User: What chemical problem does this site on LexA, the bacterial repressor of the SOS response, pose for a nanobody?

Target: MTPRQREILELIRAAVARDGVAPTLEELARDAGLASKATVHKHLAALEAAGAIRTRPGRARGLELVDEAGPGLATVPLLGRVAAGRPIDAVEDPEAIQIPEAFLGSGETYALEVRGDSMAEDGILDGDWVIVERRDTAEDGEVVVALVDGEEATLKRIHHRGATVVLEPANAAYAPLEYAAERVRVRGVVIGQMRSYRKR

Starting nanobody: QLQLVESGGGLVQPGGSLRLSCEASGFTFSIWLMYWYRQAPGKQRELVAFIFSNGNTDYADSVKGRFTISRDNAKNTVYLQMNSLRPEDTAIYYCAKNPNSIYDDDLYWGKGTPVTVSS

A model of the two together, with the target as the first chain:
């Protein structure tokens, strides 16, 4: 990172600290003493390539600082959406979500967005994020992210019955489903859940 | 293209120190938990340490108090400071990252950097 790129990054940090929002390109160009937005774009591209910021096209205030997790927070990858009976699309470079560090598991922790209502009676609703500790195993009664036949993702309470596994919803509208154990791969255990009431 | 490139290995006397580096590219480094693993001759790879995006760490019992994992998200780099090295620390050391997909079991691995501790 060049000295000028470092200066631009510090101007972004100062603006966020001062205003609570990211600067526009015009504001940043002014603060940096740059004559054109093209020069600002060049520096921002370099900062994004260095992993210091993330940009969102089409937004006036679309800059995000990568290292801005505050005290007591952690950033984890958002690995897609979990919906019963549907594959989770692969994401080459996932987005992230900030969570309280108390939700970090004893190893890899990731997030998924919930689609559907099969766990609604446990308070996990459509559009929620679930915080998942990656594991290949789970105890009876835990809520898991599981793959059925290597493709279908589901969010259910798991019960082992020897050669079979029961995946139990928390919604009376749906029945528990029993599978041969080899058809089900546990990919993690839900250890937390978050809901935003903001529109997206 | 995702890459993890380790450096800093070498030959060192017992009781000595080395600092390993792993430079990452091709993904958003700052959001990921990062690992150091090692593999001694004739043994399976074993976890050494890991570090969350926020800097929280955990260590294998065999290295606690001697090794320190750290990260610099601005440089896309994870480090392993190895102090009070012992002959049993001799191994190839690998930096690693979890896959982007819940369908994959395999970590992404660096090429490794060899460390030899001998008198």

Reply: The surface mixes hydrophobic patches and exposed loop backbone with acidic and basic side chains, so a binder must cover nonpolar surface while satisfying the polar groups beside it. All structures and binding effects here are computed, not measured, and may be mistaken. Numbering is sequential along each chain, not by an antibody scheme.

User: What do L33Y in CDR1 and F50T in CDR2 do?

Reply: They give a predicted gain and become the working design. Leu33 only grazes the target, whereas Tyr33 hydrogen-bonds to the backbone of target Gly105 and engages Glu108 through packing and its own backbone. Thr50 gives up Phe50's contact with target Gly107. This step alone cannot divide the credit.

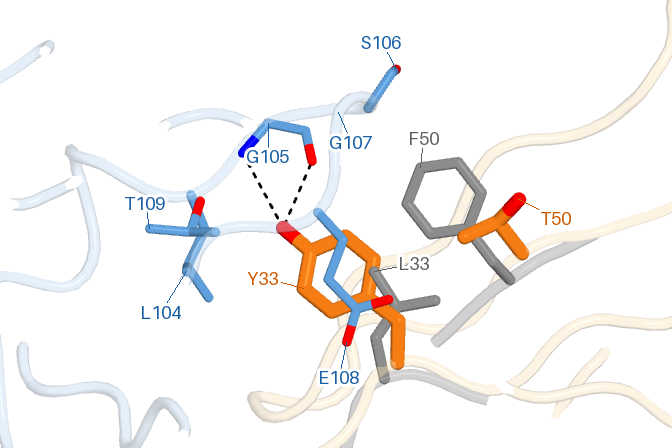
L33Y and F50T near target Gly105, Gly107 and Glu108, with old side chains gray, new ones orange and target residues blue. In every panel, a dashed line is a polar contact in that particular model; the description keeps to bonds found in a majority of the models.

User: And T28W, in CDR1?

Reply: Predicted affinity rises, and Trp28 joins the working design. Thr28's hydrogen bond to target Asp93 gives way to packing against Arg56, Glu64 and Ala96. The broad indole probably covers surface that threonine cannot reach.

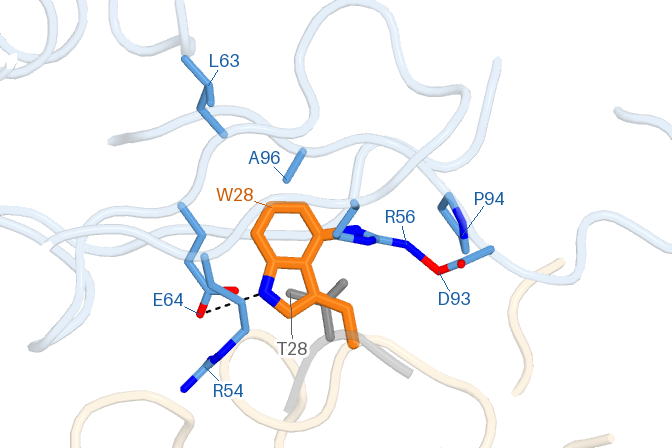
T28W among target Arg56, Glu64, Asp93 and Ala96.

User: What about I102L with Y103A, in CDR3?

Reply: The predicted loss is large, so neither is kept. Leu102 still meets target Tyr110 but lacks Ile102's backbone hydrogen bond to Arg187. Ala103 bonds through its backbone to target Arg185, yet loses the ring's packing against Arg86, Pro87, Leu147 and Glu151. Either mutation could be responsible.

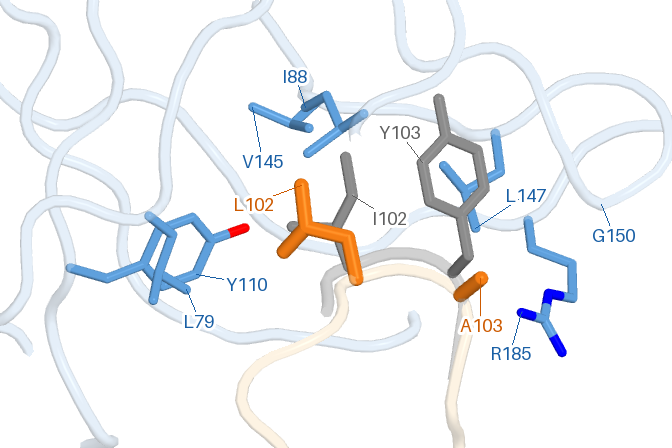
I102L and Y103A near target Tyr110, Leu147 and Arg185.

User: How does Y33P fare with D105I, in CDR3?

Reply: Predicted affinity falls steeply, and the nanobody shifts position. Proline, with neither a hydroxyl nor a backbone NH, loses both of Tyr33's hydrogen bonds. Ile105 rests against target Arg185 but cannot replace Asp105's salt bridges to Arg185 and Arg187.

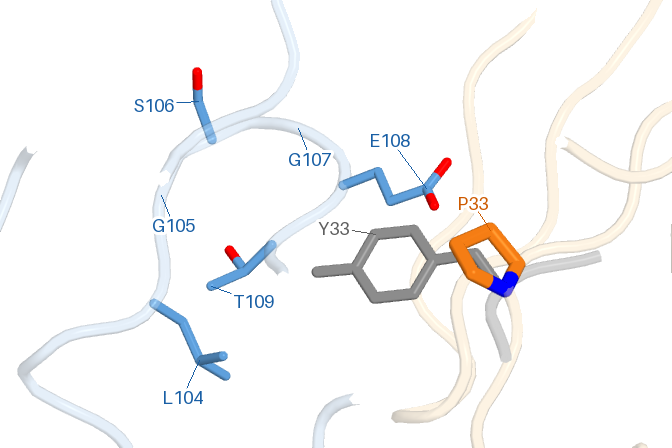
Y33P beside target Gly105 and Glu108.

User: Suppose W28T is paired with Y33V?

Reply: That is expected to hurt badly. Thr28 regains target Asp93 at the cost of the indole's packing. Val33 touches target Glu108 without tyrosine's hydrogen bonds, and binder Phe52 trades target Leu104, Gly105 and Ser106 for Gly107.

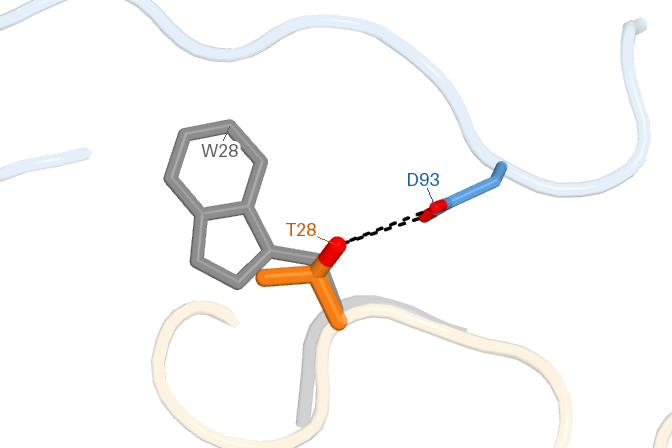
W28T near target Asp93, with the old binder laid onto the new pose.

User: What does Y33L do alone?

Reply: It brings a large predicted loss. Leucine still lies against target Glu108, but both hydrogen bonds disappear. Binder Tyr35 also loses its bond to that glutamate, and Phe52 leaves target Leu104 and Gly105. This step isolates the value of Tyr33, which seems both to grip the target loop and to support its neighbors' contacts.

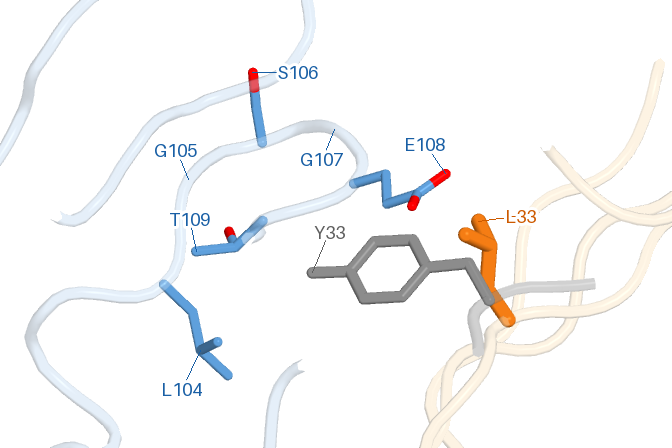
Y33L beside target Leu104, Gly105 and Glu108.

User: And S30K in CDR1 with N98E in CDR3?

Reply: The pair is predicted to be very damaging. Ser30 only brushes target Arg54, while Asn98 hydrogen-bonds to target Glu108 and leans on Arg134. The variant cannot be placed reliably, so its new contacts are unknown.

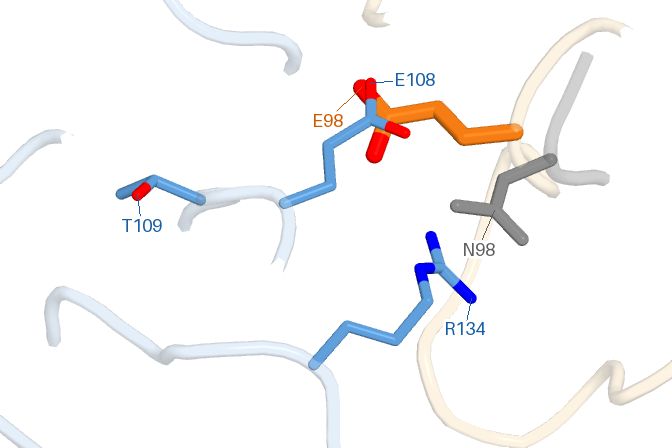
N98E near target Glu108 and Arg134, with the variant laid onto the earlier pose.

User: What happens with Y33F and Y103E?

Reply: Predicted affinity falls sharply. Phe33 keeps the backbone bond to target Glu108 but has no hydroxyl for Gly105. Glu103 hardly reaches the patch that Tyr103 covers and may be repelled by target Glu151. The hydroxyl's own worth remains unresolved, since both mutations arrive together.

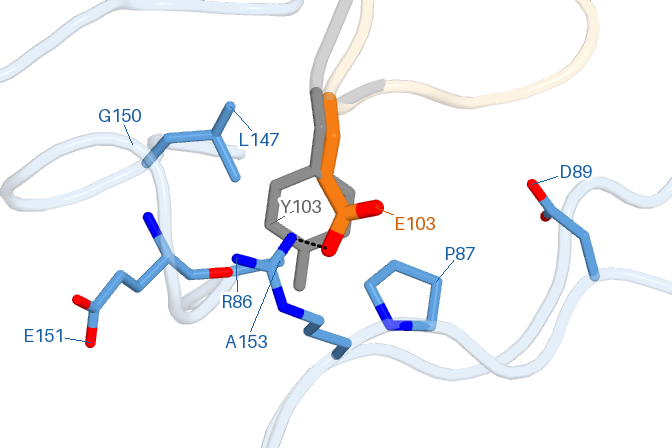
Y103E near target Pro87, Leu147 and Glu151.

User: How about I102Y?

Reply: It is predicted to impair binding severely. Ile102 fits against target Tyr110 and Leu147, with its backbone bonded to Arg187. Tyrosine may be too bulky there, though no dependable structure emerges to show this.

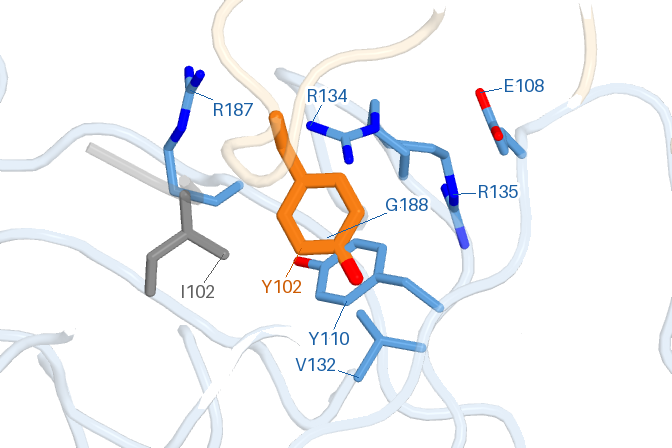
I102Y near target Tyr110 and Arg187, with the variant overlaid on the earlier pose.

User: What of F52V and D58N, both in CDR2?

Reply: Together they cause a large predicted loss, with a shifted pose. Phe52 spans target Leu104, Gly105 and Ser106, whereas the smaller valine reaches only Leu104. Asn58 loses Asp58's hydrogen bond to target Ser106. Both plausibly loosen the hold on the same loop.

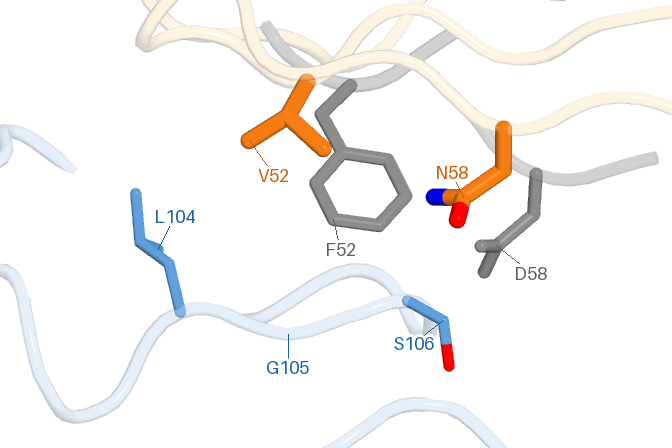
F52V and D58N beside target Leu104, Gly105 and Ser106.

User: And W28Y with Y33D?

Reply: They are expected to hurt greatly. No trustworthy pose shows whether Tyr28 can replace the indole's packing. Asp33 removes the aromatic ring and would put negative charge near target Glu108, a possible source of repulsion.

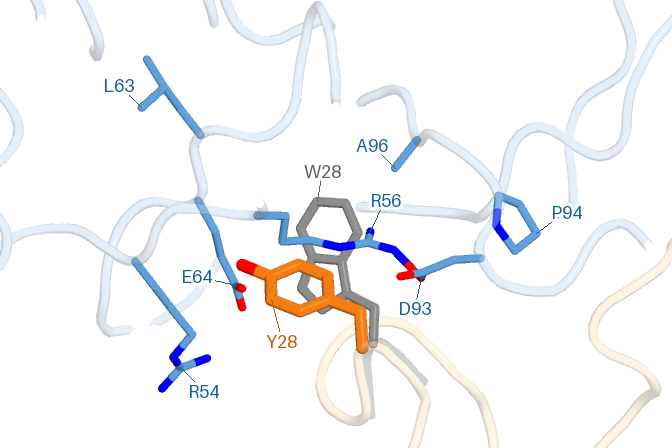
W28Y near target Arg56, Glu64 and Ala96, with the variant laid onto the earlier pose.

User: What if W28T and Y33L restore both starting residues?

Reply: Predicted affinity falls far below that of the working design, and the pose moves. Thr28 bonds to target Asp93 again, and binder Ile31 and Ser53 recover contacts with target Ala96 and Thr75. These apparently cannot offset losing Trp28's packing and Tyr33's hydrogen bonds.

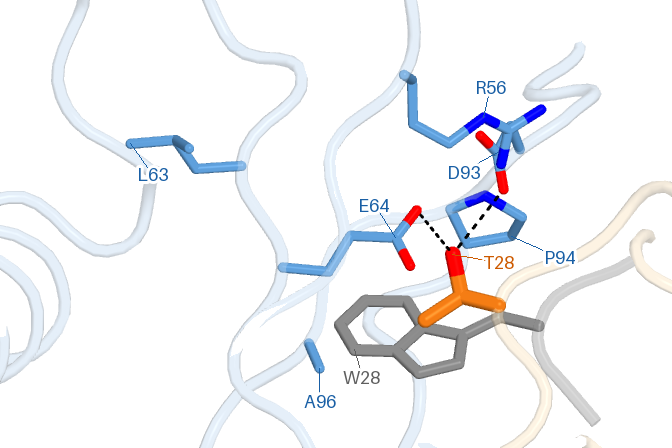
W28T among target Arg56, Glu64, Asp93 and Ala96.

User: What does P99G do in CDR3?

Reply: The result is a large predicted loss. Both residues merely skim target Arg134, so direct contacts explain little. Binder Asn100 loses a bond to target Val91, and Tyr103 its packing on target Arg86, suggesting that rigid proline holds CDR3 in shape.

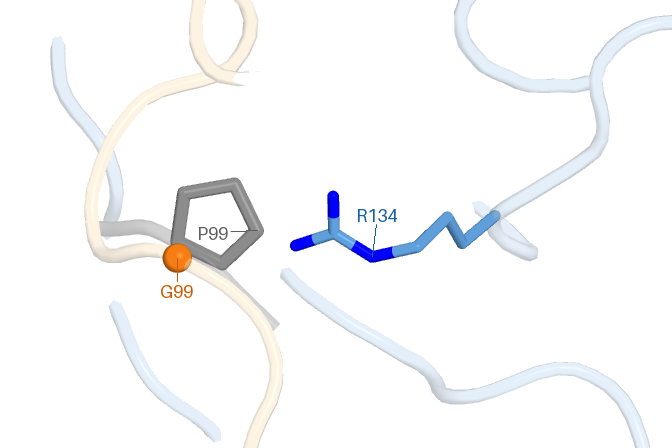
P99G beside target Arg134.

User: And N98E by itself?

Reply: It is predicted to be highly damaging even without S30K. The variant has no reliable placement, but replacing a neutral hydrogen-bond partner of target Glu108 with a longer, negative side chain probably creates repulsion, despite nearby Arg134.

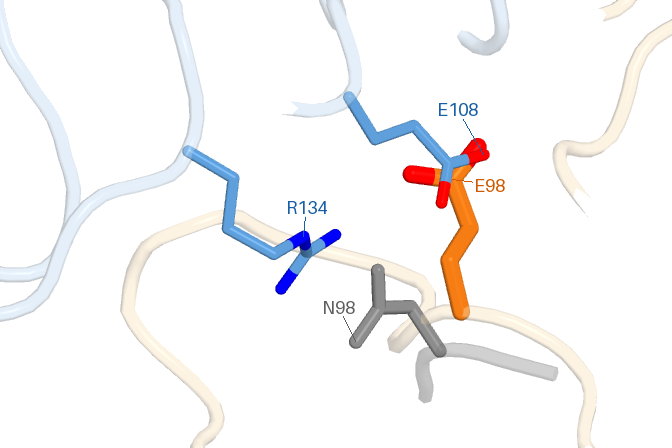
N98E near target Glu108 and Arg134, with the variant overlaid on the earlier pose.

User: How does D105N compare?

Reply: Predicted affinity falls, though less steeply than in the previous step. Asn105 hydrogen-bonds to and packs against target Arg185, but both salt bridges are gone. Since the shape is similar, charge is the likely difference.

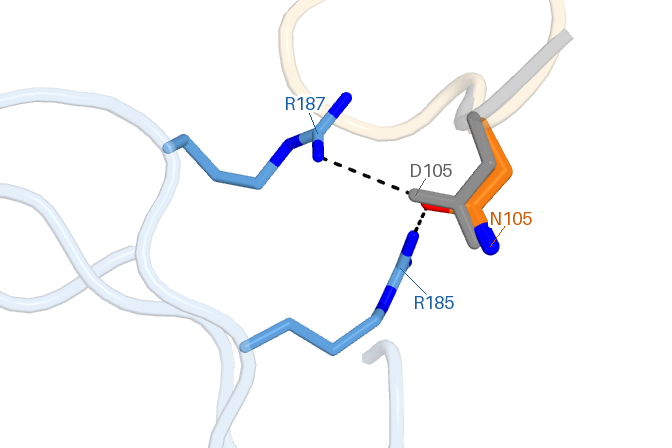
D105N beside target Arg185 and Arg187.

User: And D105G?

Reply: Here the predicted loss is large. Glycine forfeits the salt bridges and scarcely meets target Arg187, while binder Tyr33 also loses its hydrogen bonds. Asparagine's remaining polar contact may explain why it costs less.

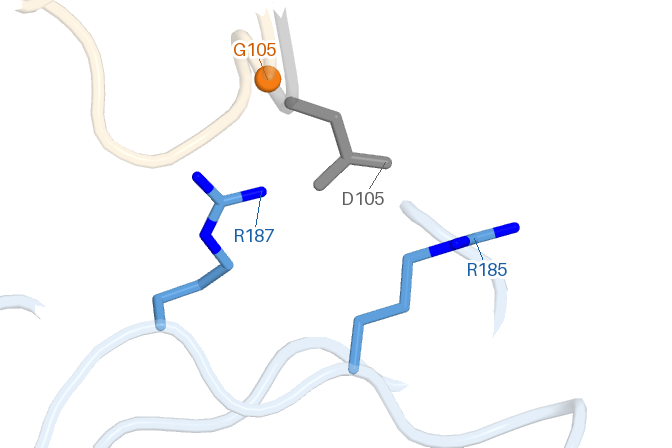
D105G beside target Arg185 and Arg187.

User: What about N98E with N100L, also in CDR3?

Reply: The pair is predicted to impair binding strongly, and its pose is uncertain. Asn100 hydrogen-bonds to the backbone of target Val91 and Glu92, which a leucine side chain cannot do. However, N98E alone gives a large predicted loss, so leucine's share is unknown.

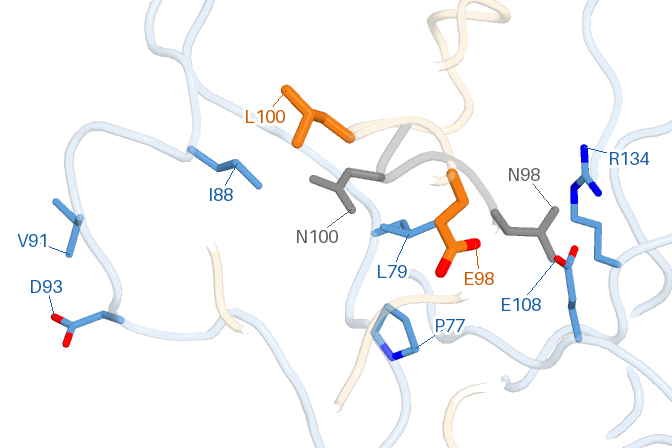
N100L and N98E near target Val91, Glu108 and Arg134.

User: Which design comes out best overall?

Reply: The working design carrying T28W, L33Y and F50T does, with a large predicted gain over the start and a confidently modelled interface.

Final nanobody: QLQLVESGGGLVQPGGSLRLSCEASGFWFSIWYMYWYRQAPGKQRELVATIFSNGNTDYADSVKGRFTISRDNAKNTVYLQMNSLRPEDTAIYYCAKNPNSIYDDDLYWGKGTPVTVSS

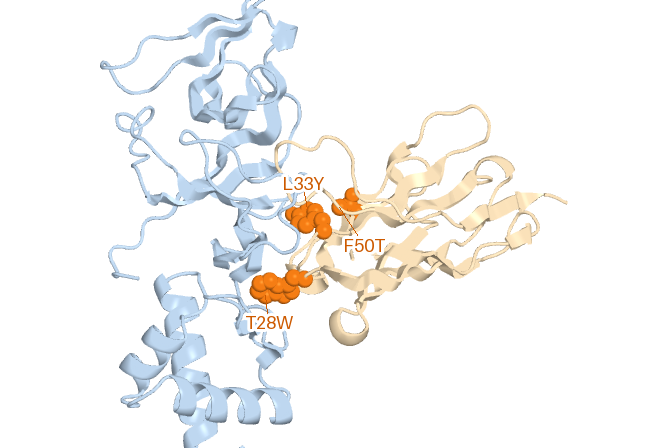
The final complex, with the target pale blue, the binder pale orange and the T28W, L33Y and F50T side chains as orange spheres.

User: So what does this target want from a binder?

Reply: The predictions favor two aromatics in CDR1: Trp28 against target Arg56, Glu64 and Ala96, and Tyr33 hydrogen-bonding to target Gly105 and Glu108. In CDR3 they favor neutral, polar Asn98 by target Glu108, rigid Pro99, aliphatic Ile102 against target Tyr110 and Leu147, and negative Asp105 facing target Arg185 and Arg187. The binder's aromatic Phe52 and Tyr103 and hydrogen-bonding Asp58 and Asn100 also look worth keeping, although the evidence comes only from paired mutations, as it does for Thr50.

The predictions argue against acidic side chains near target Glu108, smaller replacements for the CDR1 aromatics, and, in CDR3, glycine at 99, tyrosine at 102 or loss of the charge at 105.